# Designing a minibinder for a cyanobacterial anti-sigma factor antagonist

A serine at the start of a helix stands out on this anti-sigma factor antagonist from Cyanophyceae, offering hydrogen-bonding groups beside a largely nonpolar surface. All structures and binding effects described here come from computation, and none is a measurement.

Target sequence: MFKVFQPNQFVTEVNAFEIREWVQDSISKGANHLLIDFQDVTFINSSGLGALAIALKMVRDAGCRLAICSLSAQARMTLEIAGMDRAFEIYACSDEFKRNTLEVQAQGV

Starting binder, 67 residues: MSAVAMFIFDLLVDLAEHADDPERAERNFRRTVARIRAEDPDSDRLIENLRIFFRQFMEEVKERREQ

In silico complex, binder last:
């Protein structure tokens, strides 16, 4: 089961609680594949990256999968500066994530 | 995930969970840098970028506390 969250305008400390709540709710409803879609996000700061790291930890601890997609140049740079671009599963867009997920499921994994 | 990526990930989680403890943050940052250098001696650029990130994170936390 897929769940998608689409933050609006920014990812900072202001919406960190919302991201955490979405993760908890999605896992409790039986989601296995979580996606954060950055298509409307133009800004992420260091605290926002911390919130994403917490989300990733929560998802991995539950045995689920978290990916991100549609990163702006600023958001990508922020991840790269912190060295976190290699910690996240990153897709160009949500359709790419969904296609990858369906292919993996069809192959028995 | 590579060992270096895991060290950085662990640092970020700890920073976010314990933002109210600057001495812990500084200790963990120094420990993380030491681990990265031991794992990859050609990591100076990565470490300098991580230091910039760390300083920005700590400044953001300080500004929130002053509100």
């Amino acid at each position: 089961m897929f769940k998608v969250f689409q933050p609006n305008q920014f990812v900072t400390e202001v919406n960190a609680f919302e991201i955490r709540e979405w993760v908890q709710d999605s896992i409790s409803k039986g989601a296995n594949h979580l996606l954060i879609d950055f298509q409307d996000v133009t800004f992420i700061n260091s605290s926002g990256l911390g919130a994403l790291a917490i989300a990733l930890k929560m998802v991995r601890d539950a045995g689920c999968r978290l990916a991100i997609c549609s990163l702006s140049a600023q958001a990508r740079m922020t991840l790269e500066i912190a060295g976190m671009d290699r910690a996240f599963e990153i897709y160009a867009c949500s359709d790419e994530f969904k296609r990858n997920t369906l292919e993996v499921q069809a192959q028995g994994v | 995930m590579s060992a270096v990526a895991m060290f950085i990930f662990d640092l970020l989680v700890d920073l976010a969970e314990h933002a109210d403890d600057p001495e812990r943050a500084e200790r963990n940052f120094r420990r993380t840098v030491a681990r990265i250098r031991a794992e990859d001696p050609d990591s100076d650029r990565l470490i300098e970028n991580l230091r910039i990130f760390f300083r920005q994170f700590m400044e953001e936390v300080k500004e929130r506390r002053e509100q």

The binder's first helix lies against target A53, I54, K57 and M84. Its third runs from target I81 and A82 to that serine, S46, and nearby N45, S47 and E13. Each step mutates the parent sequence, the best binder so far.

## Step 1: S to E at position 2, L to Y at position 12

Predicted engagement of the target wanes. Binder E2, in a loop, gains a salt bridge to target R86, but neighbouring M1 loses target A87. In the first helix, Y12 keeps target M84 and loses L49, perhaps fitting this nonpolar patch less well than leucine.

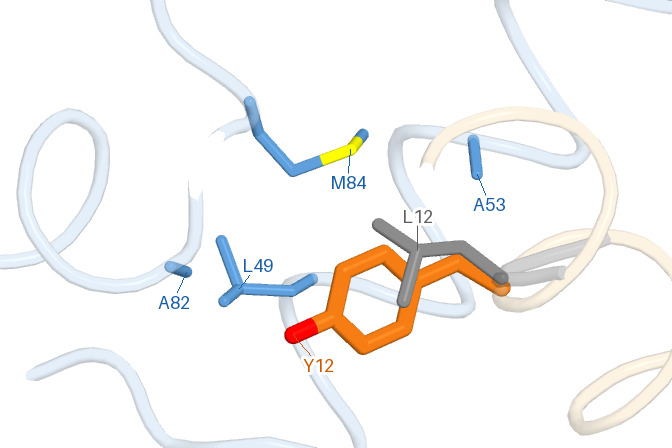
L to Y at position 12 near target L49, A53, A82 and M84, with the old side chain gray, the new orange and the target blue. Throughout, dashed lines are the polar contacts of just the one model drawn; some don't hold up in repeat predictions, and the text doesn't count them.

## Step 2: E to D at position 17, E to Q at position 60

Predicted affinity probably sinks far below the parent's, and no reliable pose emerges. In the parent, binder E17 rests on target I54, while third-helix E60 hydrogen-bonds to the target's S46 and S47 backbone and S47 side chain. Either shortening the first or neutralizing the second could be responsible.

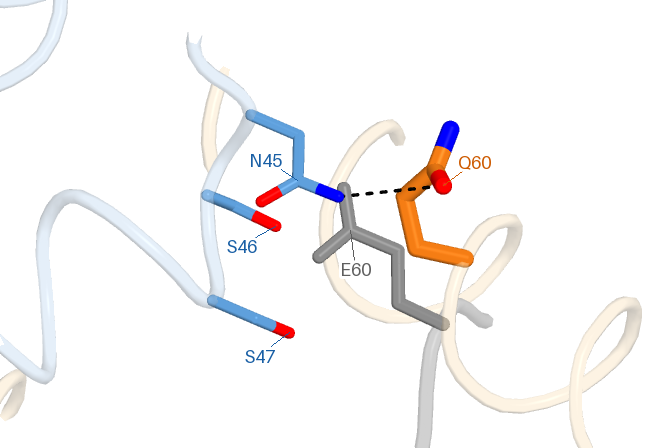
E to Q at position 60 beside target N45, S46 and S47.

## Step 3: L to H at position 46, R to L at position 64

These mutations are expected to lower affinity. Binder L46 only grazes target G83, and histidine makes no lasting contact. Leucine at 64, in the third helix, still touches target E13 but cannot reproduce arginine's salt bridge to it or hydrogen bond to S47.

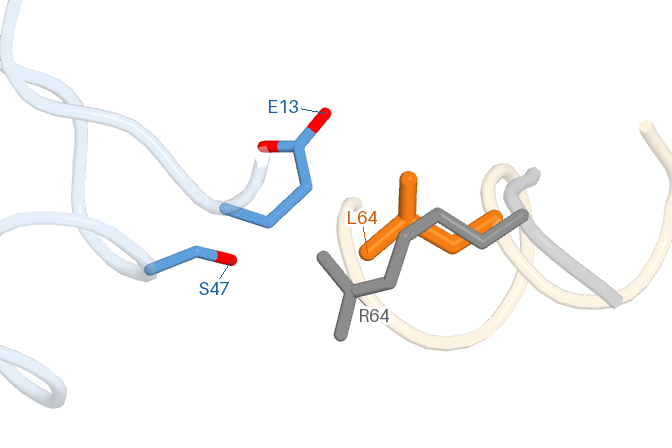
R to L at position 64 beside target E13 and S47.

## Step 4: L to I at position 46, E to Q at position 60

The modelled complex is likely far looser, with no dependable placement of the binder. Since binder L46 is peripheral, suspicion falls on the glutamine shared with step 2, though neither step isolates it.

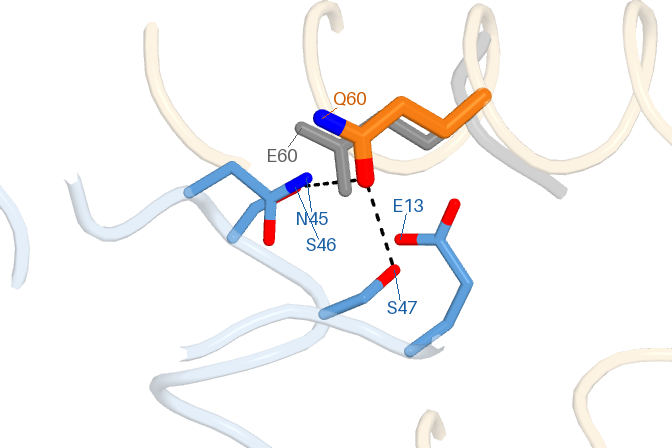
E to Q at position 60 near target E13, N45, S46 and S47.

## Step 5: F to Y at position 9, R to Q at position 64

Predicted engagement wanes sharply. In the binder's first helix, Y9 gains a hydrogen bond to the target's K57 backbone but leaves A53, which binder L12 now touches. Binder Q64 loses both of arginine's polar links, a loss the new bond may not offset.

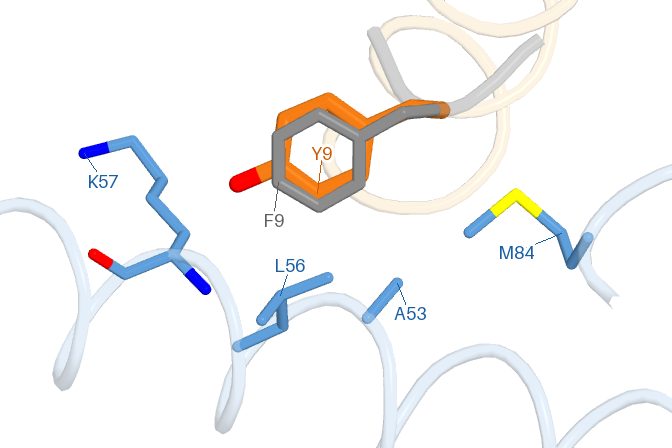
F to Y at position 9 near target A53, L56, K57 and M84.

## Step 6: A to Y at position 16, L to I at position 50

Computed affinity probably falls far below the parent's, without a trustworthy pose. Binder A16 sits against target G50 and I54, where a tyrosine ring plausibly lacks room. Isoleucine at 50 could also disturb the contact with target A82.

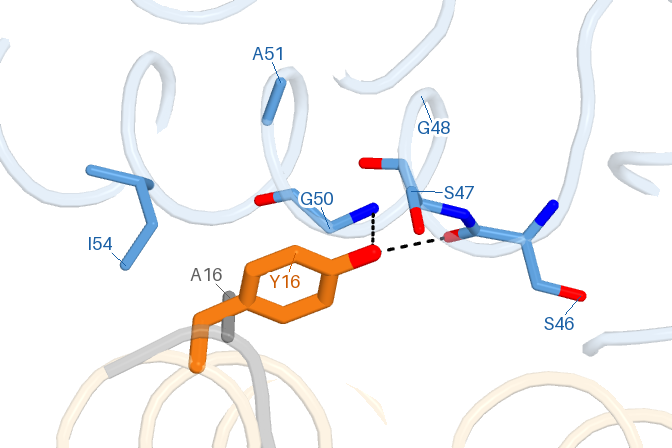
A to Y at position 16 near target G50, A51 and I54.

## Step 7: F to L at position 57, R to D at position 64

This pair is expected to lower affinity greatly, and the binder finds no convincing position. Binder F57 covers target S46 and S47, which leucine may do less fully. Aspartate at 64 would bring a negative charge toward target E13.

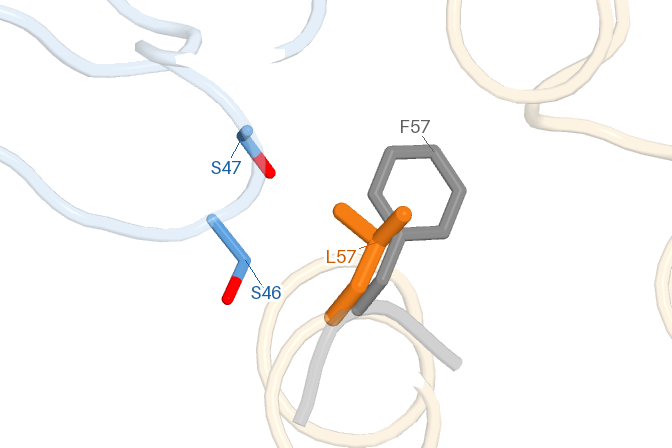
F to L at position 57 beside target S46 and S47.

## Step 8: F to Y at position 53

The predicted complex is likely tighter, and this variant becomes the parent. The third-helix ring still lies against target S46, L49 and A82, and tyrosine adds a hydrogen bond to the S46 backbone. The gain plausibly comes from satisfying a polar group without sacrificing packing. Binder I52 also reaches target I81, and binder E60 bonds to target N45.

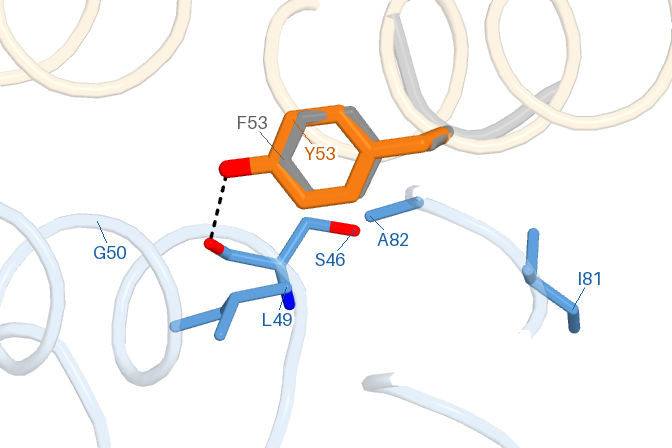
F to Y at position 53 among target S46, L49, G50, I81 and A82.

## Step 9: I to L at position 8, R to K at position 64

Modelled engagement weakens. First-helix residue 8 shifts from target M84 to G83. Lysine at 64 retains the charge and the contact with target E13 but loses the S47 hydrogen bond, hinting that arginine's reach and shape matter.

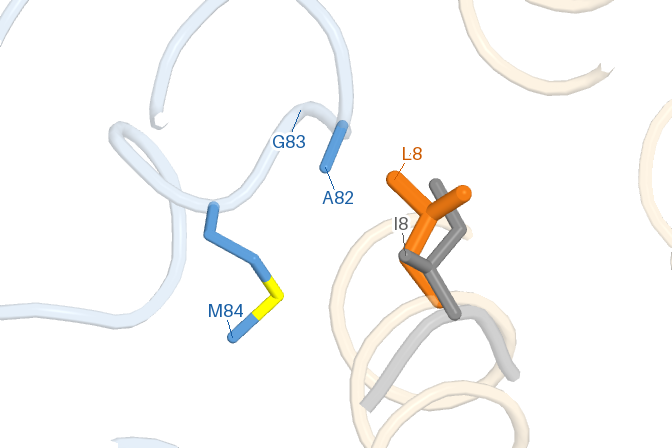
I to L at position 8 near target A82, G83 and M84.

## Step 10: I to L at position 8, E to N at position 60

Predicted affinity probably drops well below the parent's, leaving the pose unresolved. Shorter, neutral asparagine may be unable to sustain glutamate's bonds to target N45, S46 and S47, although the mutation at 8 may contribute.

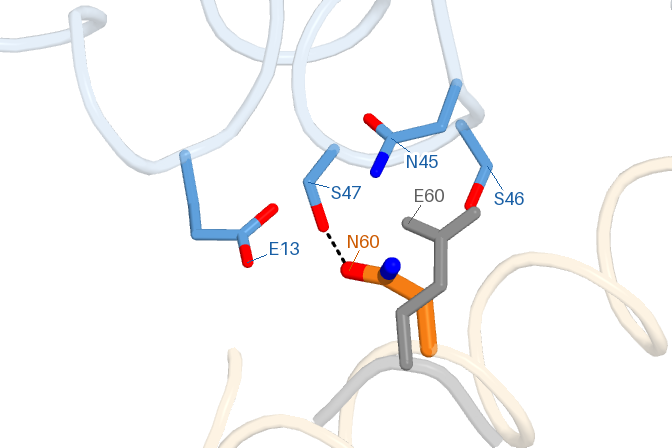
E to N at position 60 near target E13, N45, S46 and S47.

## Step 11: F to L at position 9, E to K at position 60

The two mutations are expected to reduce affinity. Binder L9 keeps target A53 and L56 but gives up K57 and M84. Binder K60 merely brushes the target, with glutamate's hydrogen bonds gone, and binder Q56 and R64 lose theirs too. New contacts from binder A5 and I8 apparently do not compensate.

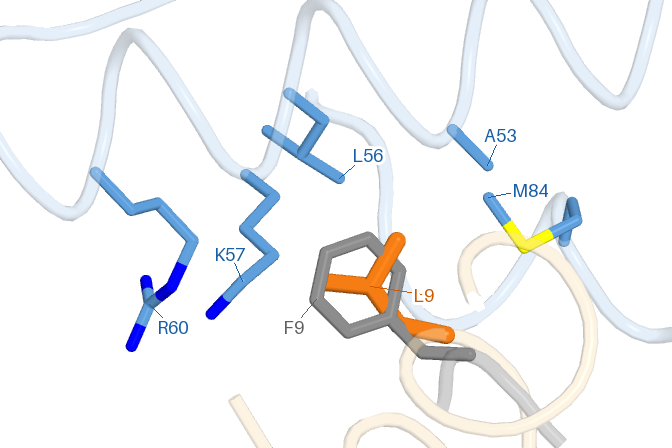
F to L at position 9 near target A53, L56, K57, R60 and M84.

## Step 12: F to Y at position 9, F to L at position 57

The computed complex is likely much looser, and its arrangement is uncertain. Both mutations alter rings that lie against the target. Each has appeared in another large predicted loss, but never alone, so their shares are unknown.

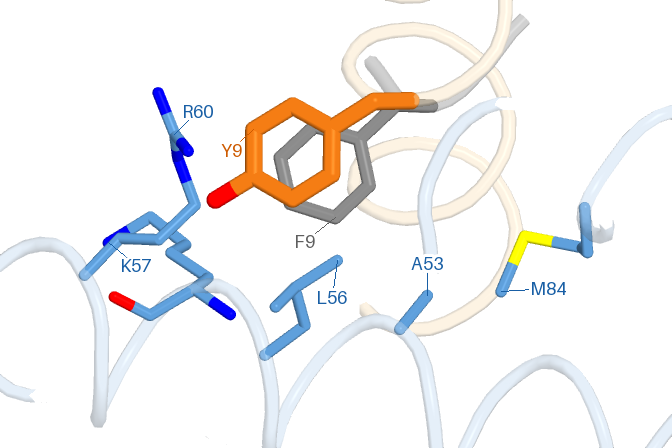
F to Y at position 9 beside target A53, L56, K57, R60 and M84.

## Step 13: R to Y at position 64

Predicted engagement falls steeply. Tyrosine holds no stable contact, whereas arginine touches target E13 and bonds to S47. This single mutation suggests that the acidic, polar edge of the site suits a flexible guanidinium side chain better than a rigid ring.

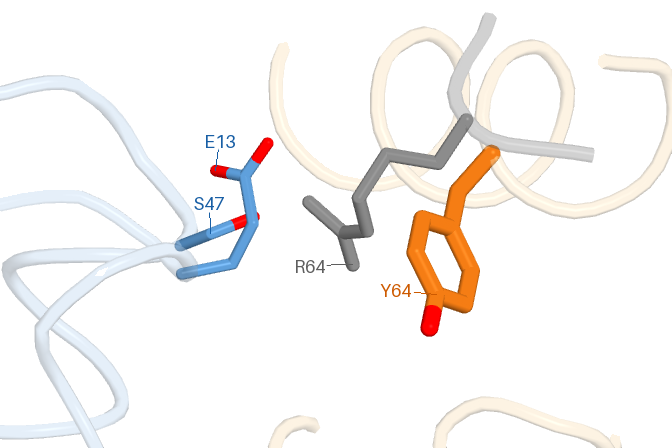
R to Y at position 64 beside target E13 and S47.

## Step 14: A to P at position 16, Q to E at position 56

Modelled affinity probably sinks far below the parent's, with no credible pose. Proline may distort the binder's first helix where it meets target G50 and I54. Glutamate at 56 replaces a neutral side chain that hydrogen-bonds to target S46.

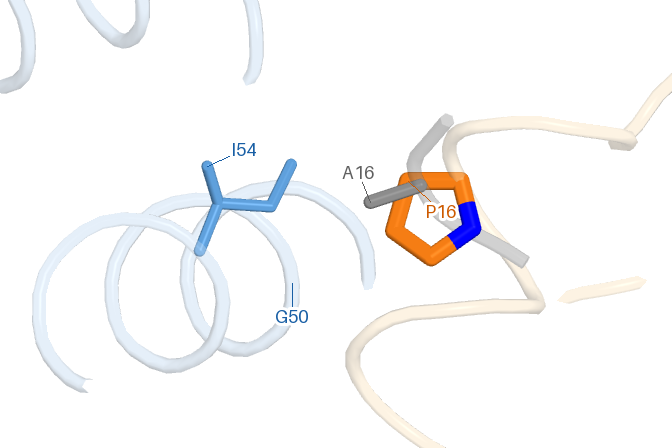
A to P at position 16 beside target G50 and I54.

## Step 15: M to E at position 6, N to G at position 49

This pair is expected to raise affinity, and both mutations carry forward. In the first helix, M6 only skims target R60, whereas E6 forms a salt bridge with it. Glycine at 49 gives up most contact with target I81, but binder L50 gains a backbone-to-backbone hydrogen bond to that residue, perhaps through a closer approach. Either mutation could supply the gain.

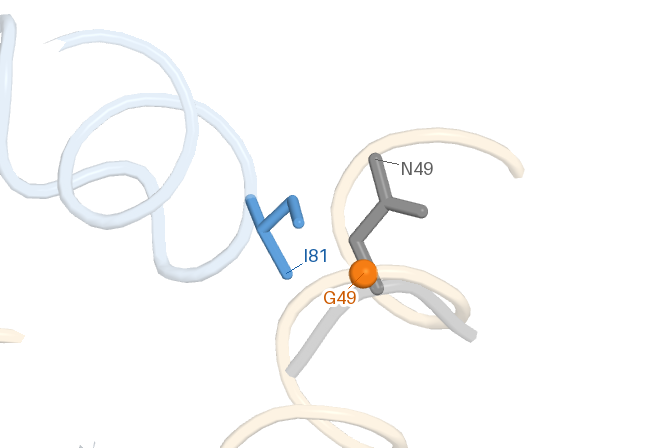
N to G at position 49 beside target I81.

## Step 16: R to E at position 30

The predicted complex is likely no different, so the parent stays. This second-helix position has no steady target contact before or after, which probably explains why reversing its charge is tolerated.

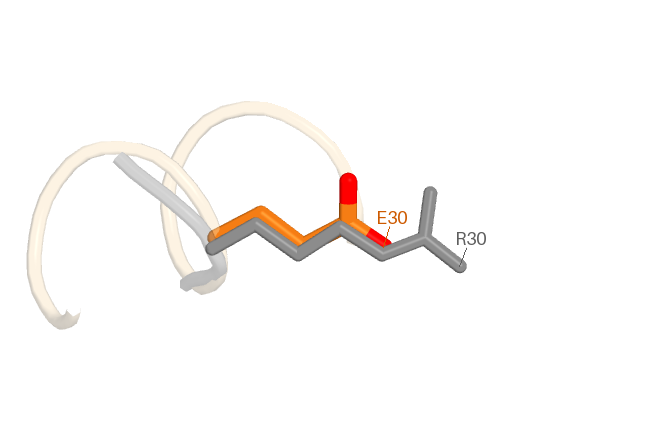
R to E at position 30, with no target residue close enough to draw.

## Step 17: E to Q at position 26

Computed engagement persists essentially unchanged, and the parent is kept. Neither side chain at this second-helix position holds a contact with the target.

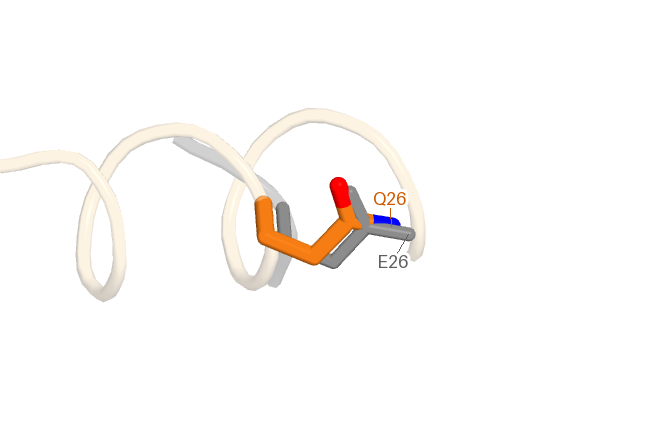
E to Q at position 26, with no target residue near enough to show.

## Step 18: E to Q at position 60

Predicted affinity probably falls far below the parent's. Glutamine removes a like charge near target E13 and still bonds to S46 and S47, but loses the bond to the S46 backbone. A carboxylate likely suits the exposed backbone NH groups at this helix start better than an amide does. The contacts do not explain why lysine, paired with another mutation in step 11, costs less.

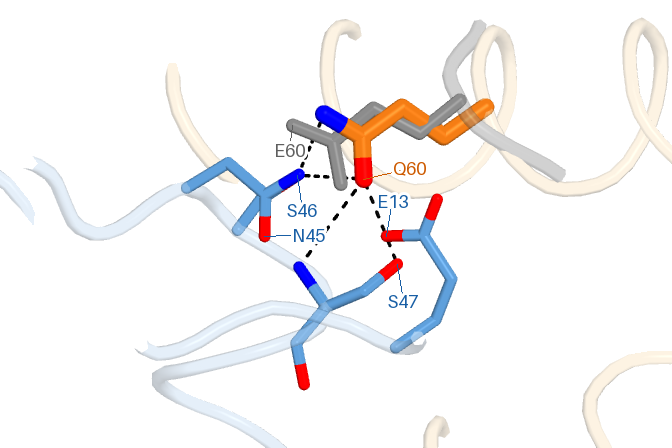
E to Q at position 60 among target E13, N45, S46 and S47.

## Step 19: F to L at position 9, Q to R at position 56

These mutations are expected to raise affinity, and both are kept. Binder L9 again holds target A53 and L56 while releasing K57 and M84. Binder R56 loses glutamine's bond to target S46 and only grazes S46 and I81. Elsewhere, binder M1, A5 and L12 gain target R60, A87 and A53, respectively. The first helix may settle better, but neither mutation can be credited alone.

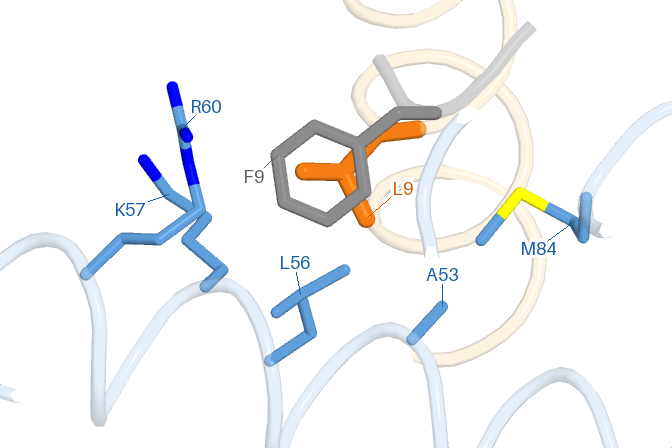
F to L at position 9 among target A53, L56, K57, R60 and M84.

## The final design

The best design comes from step 19 and carries E6, L9, G49, Y53 and R56. It is predicted to bind far better than the start, with a confidently modelled interface.

Final sequence: MSAVAEFILDLLVDLAEHADDPERAERNFRRTVARIRAEDPDSDRLIEGLRIYFRRFMEEVKERREQ

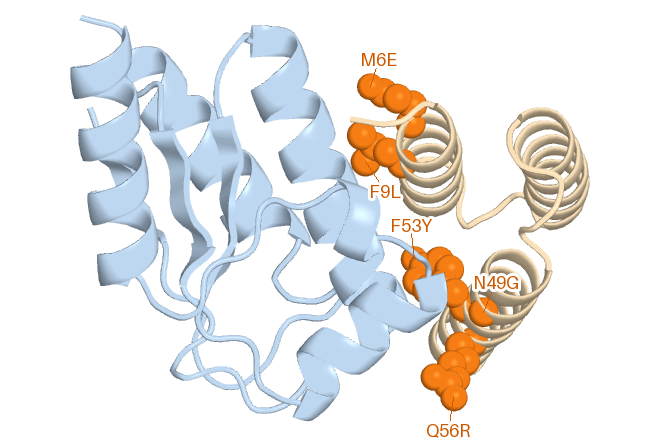
The final complex, with the target pale blue, the binder pale orange and the side chains that differ from the start as orange spheres.

## What this target wants

Around target N45, S46 and S47, the predictions favor three binder residues, each supported by a single mutation: glutamate at 60 to accept backbone hydrogen bonds, tyrosine at 53 to combine packing with a bond to S46, and arginine at 64 to reach S47 and E13. Binder F57 covers the same serines, though its evidence comes from paired mutations.

Along the binder's first helix, they favor nonpolar side chains at 8, 9, 12 and 13 against target L49, A53, L56 and M84, with a small alanine at 16 facing G50. Glutamate at 6 opposite target R60, glycine at 49 near target I81, and leucine at 9 with arginine at 56 are supported only as parts of pairs.

The predictions argue against replacing binder E60 or R64, even conservatively, and more tentatively against tyrosine at 9 or 12 and bulk or proline at 16. Binder positions 26 and 30 tolerate the charge changes tried, with no predicted gain.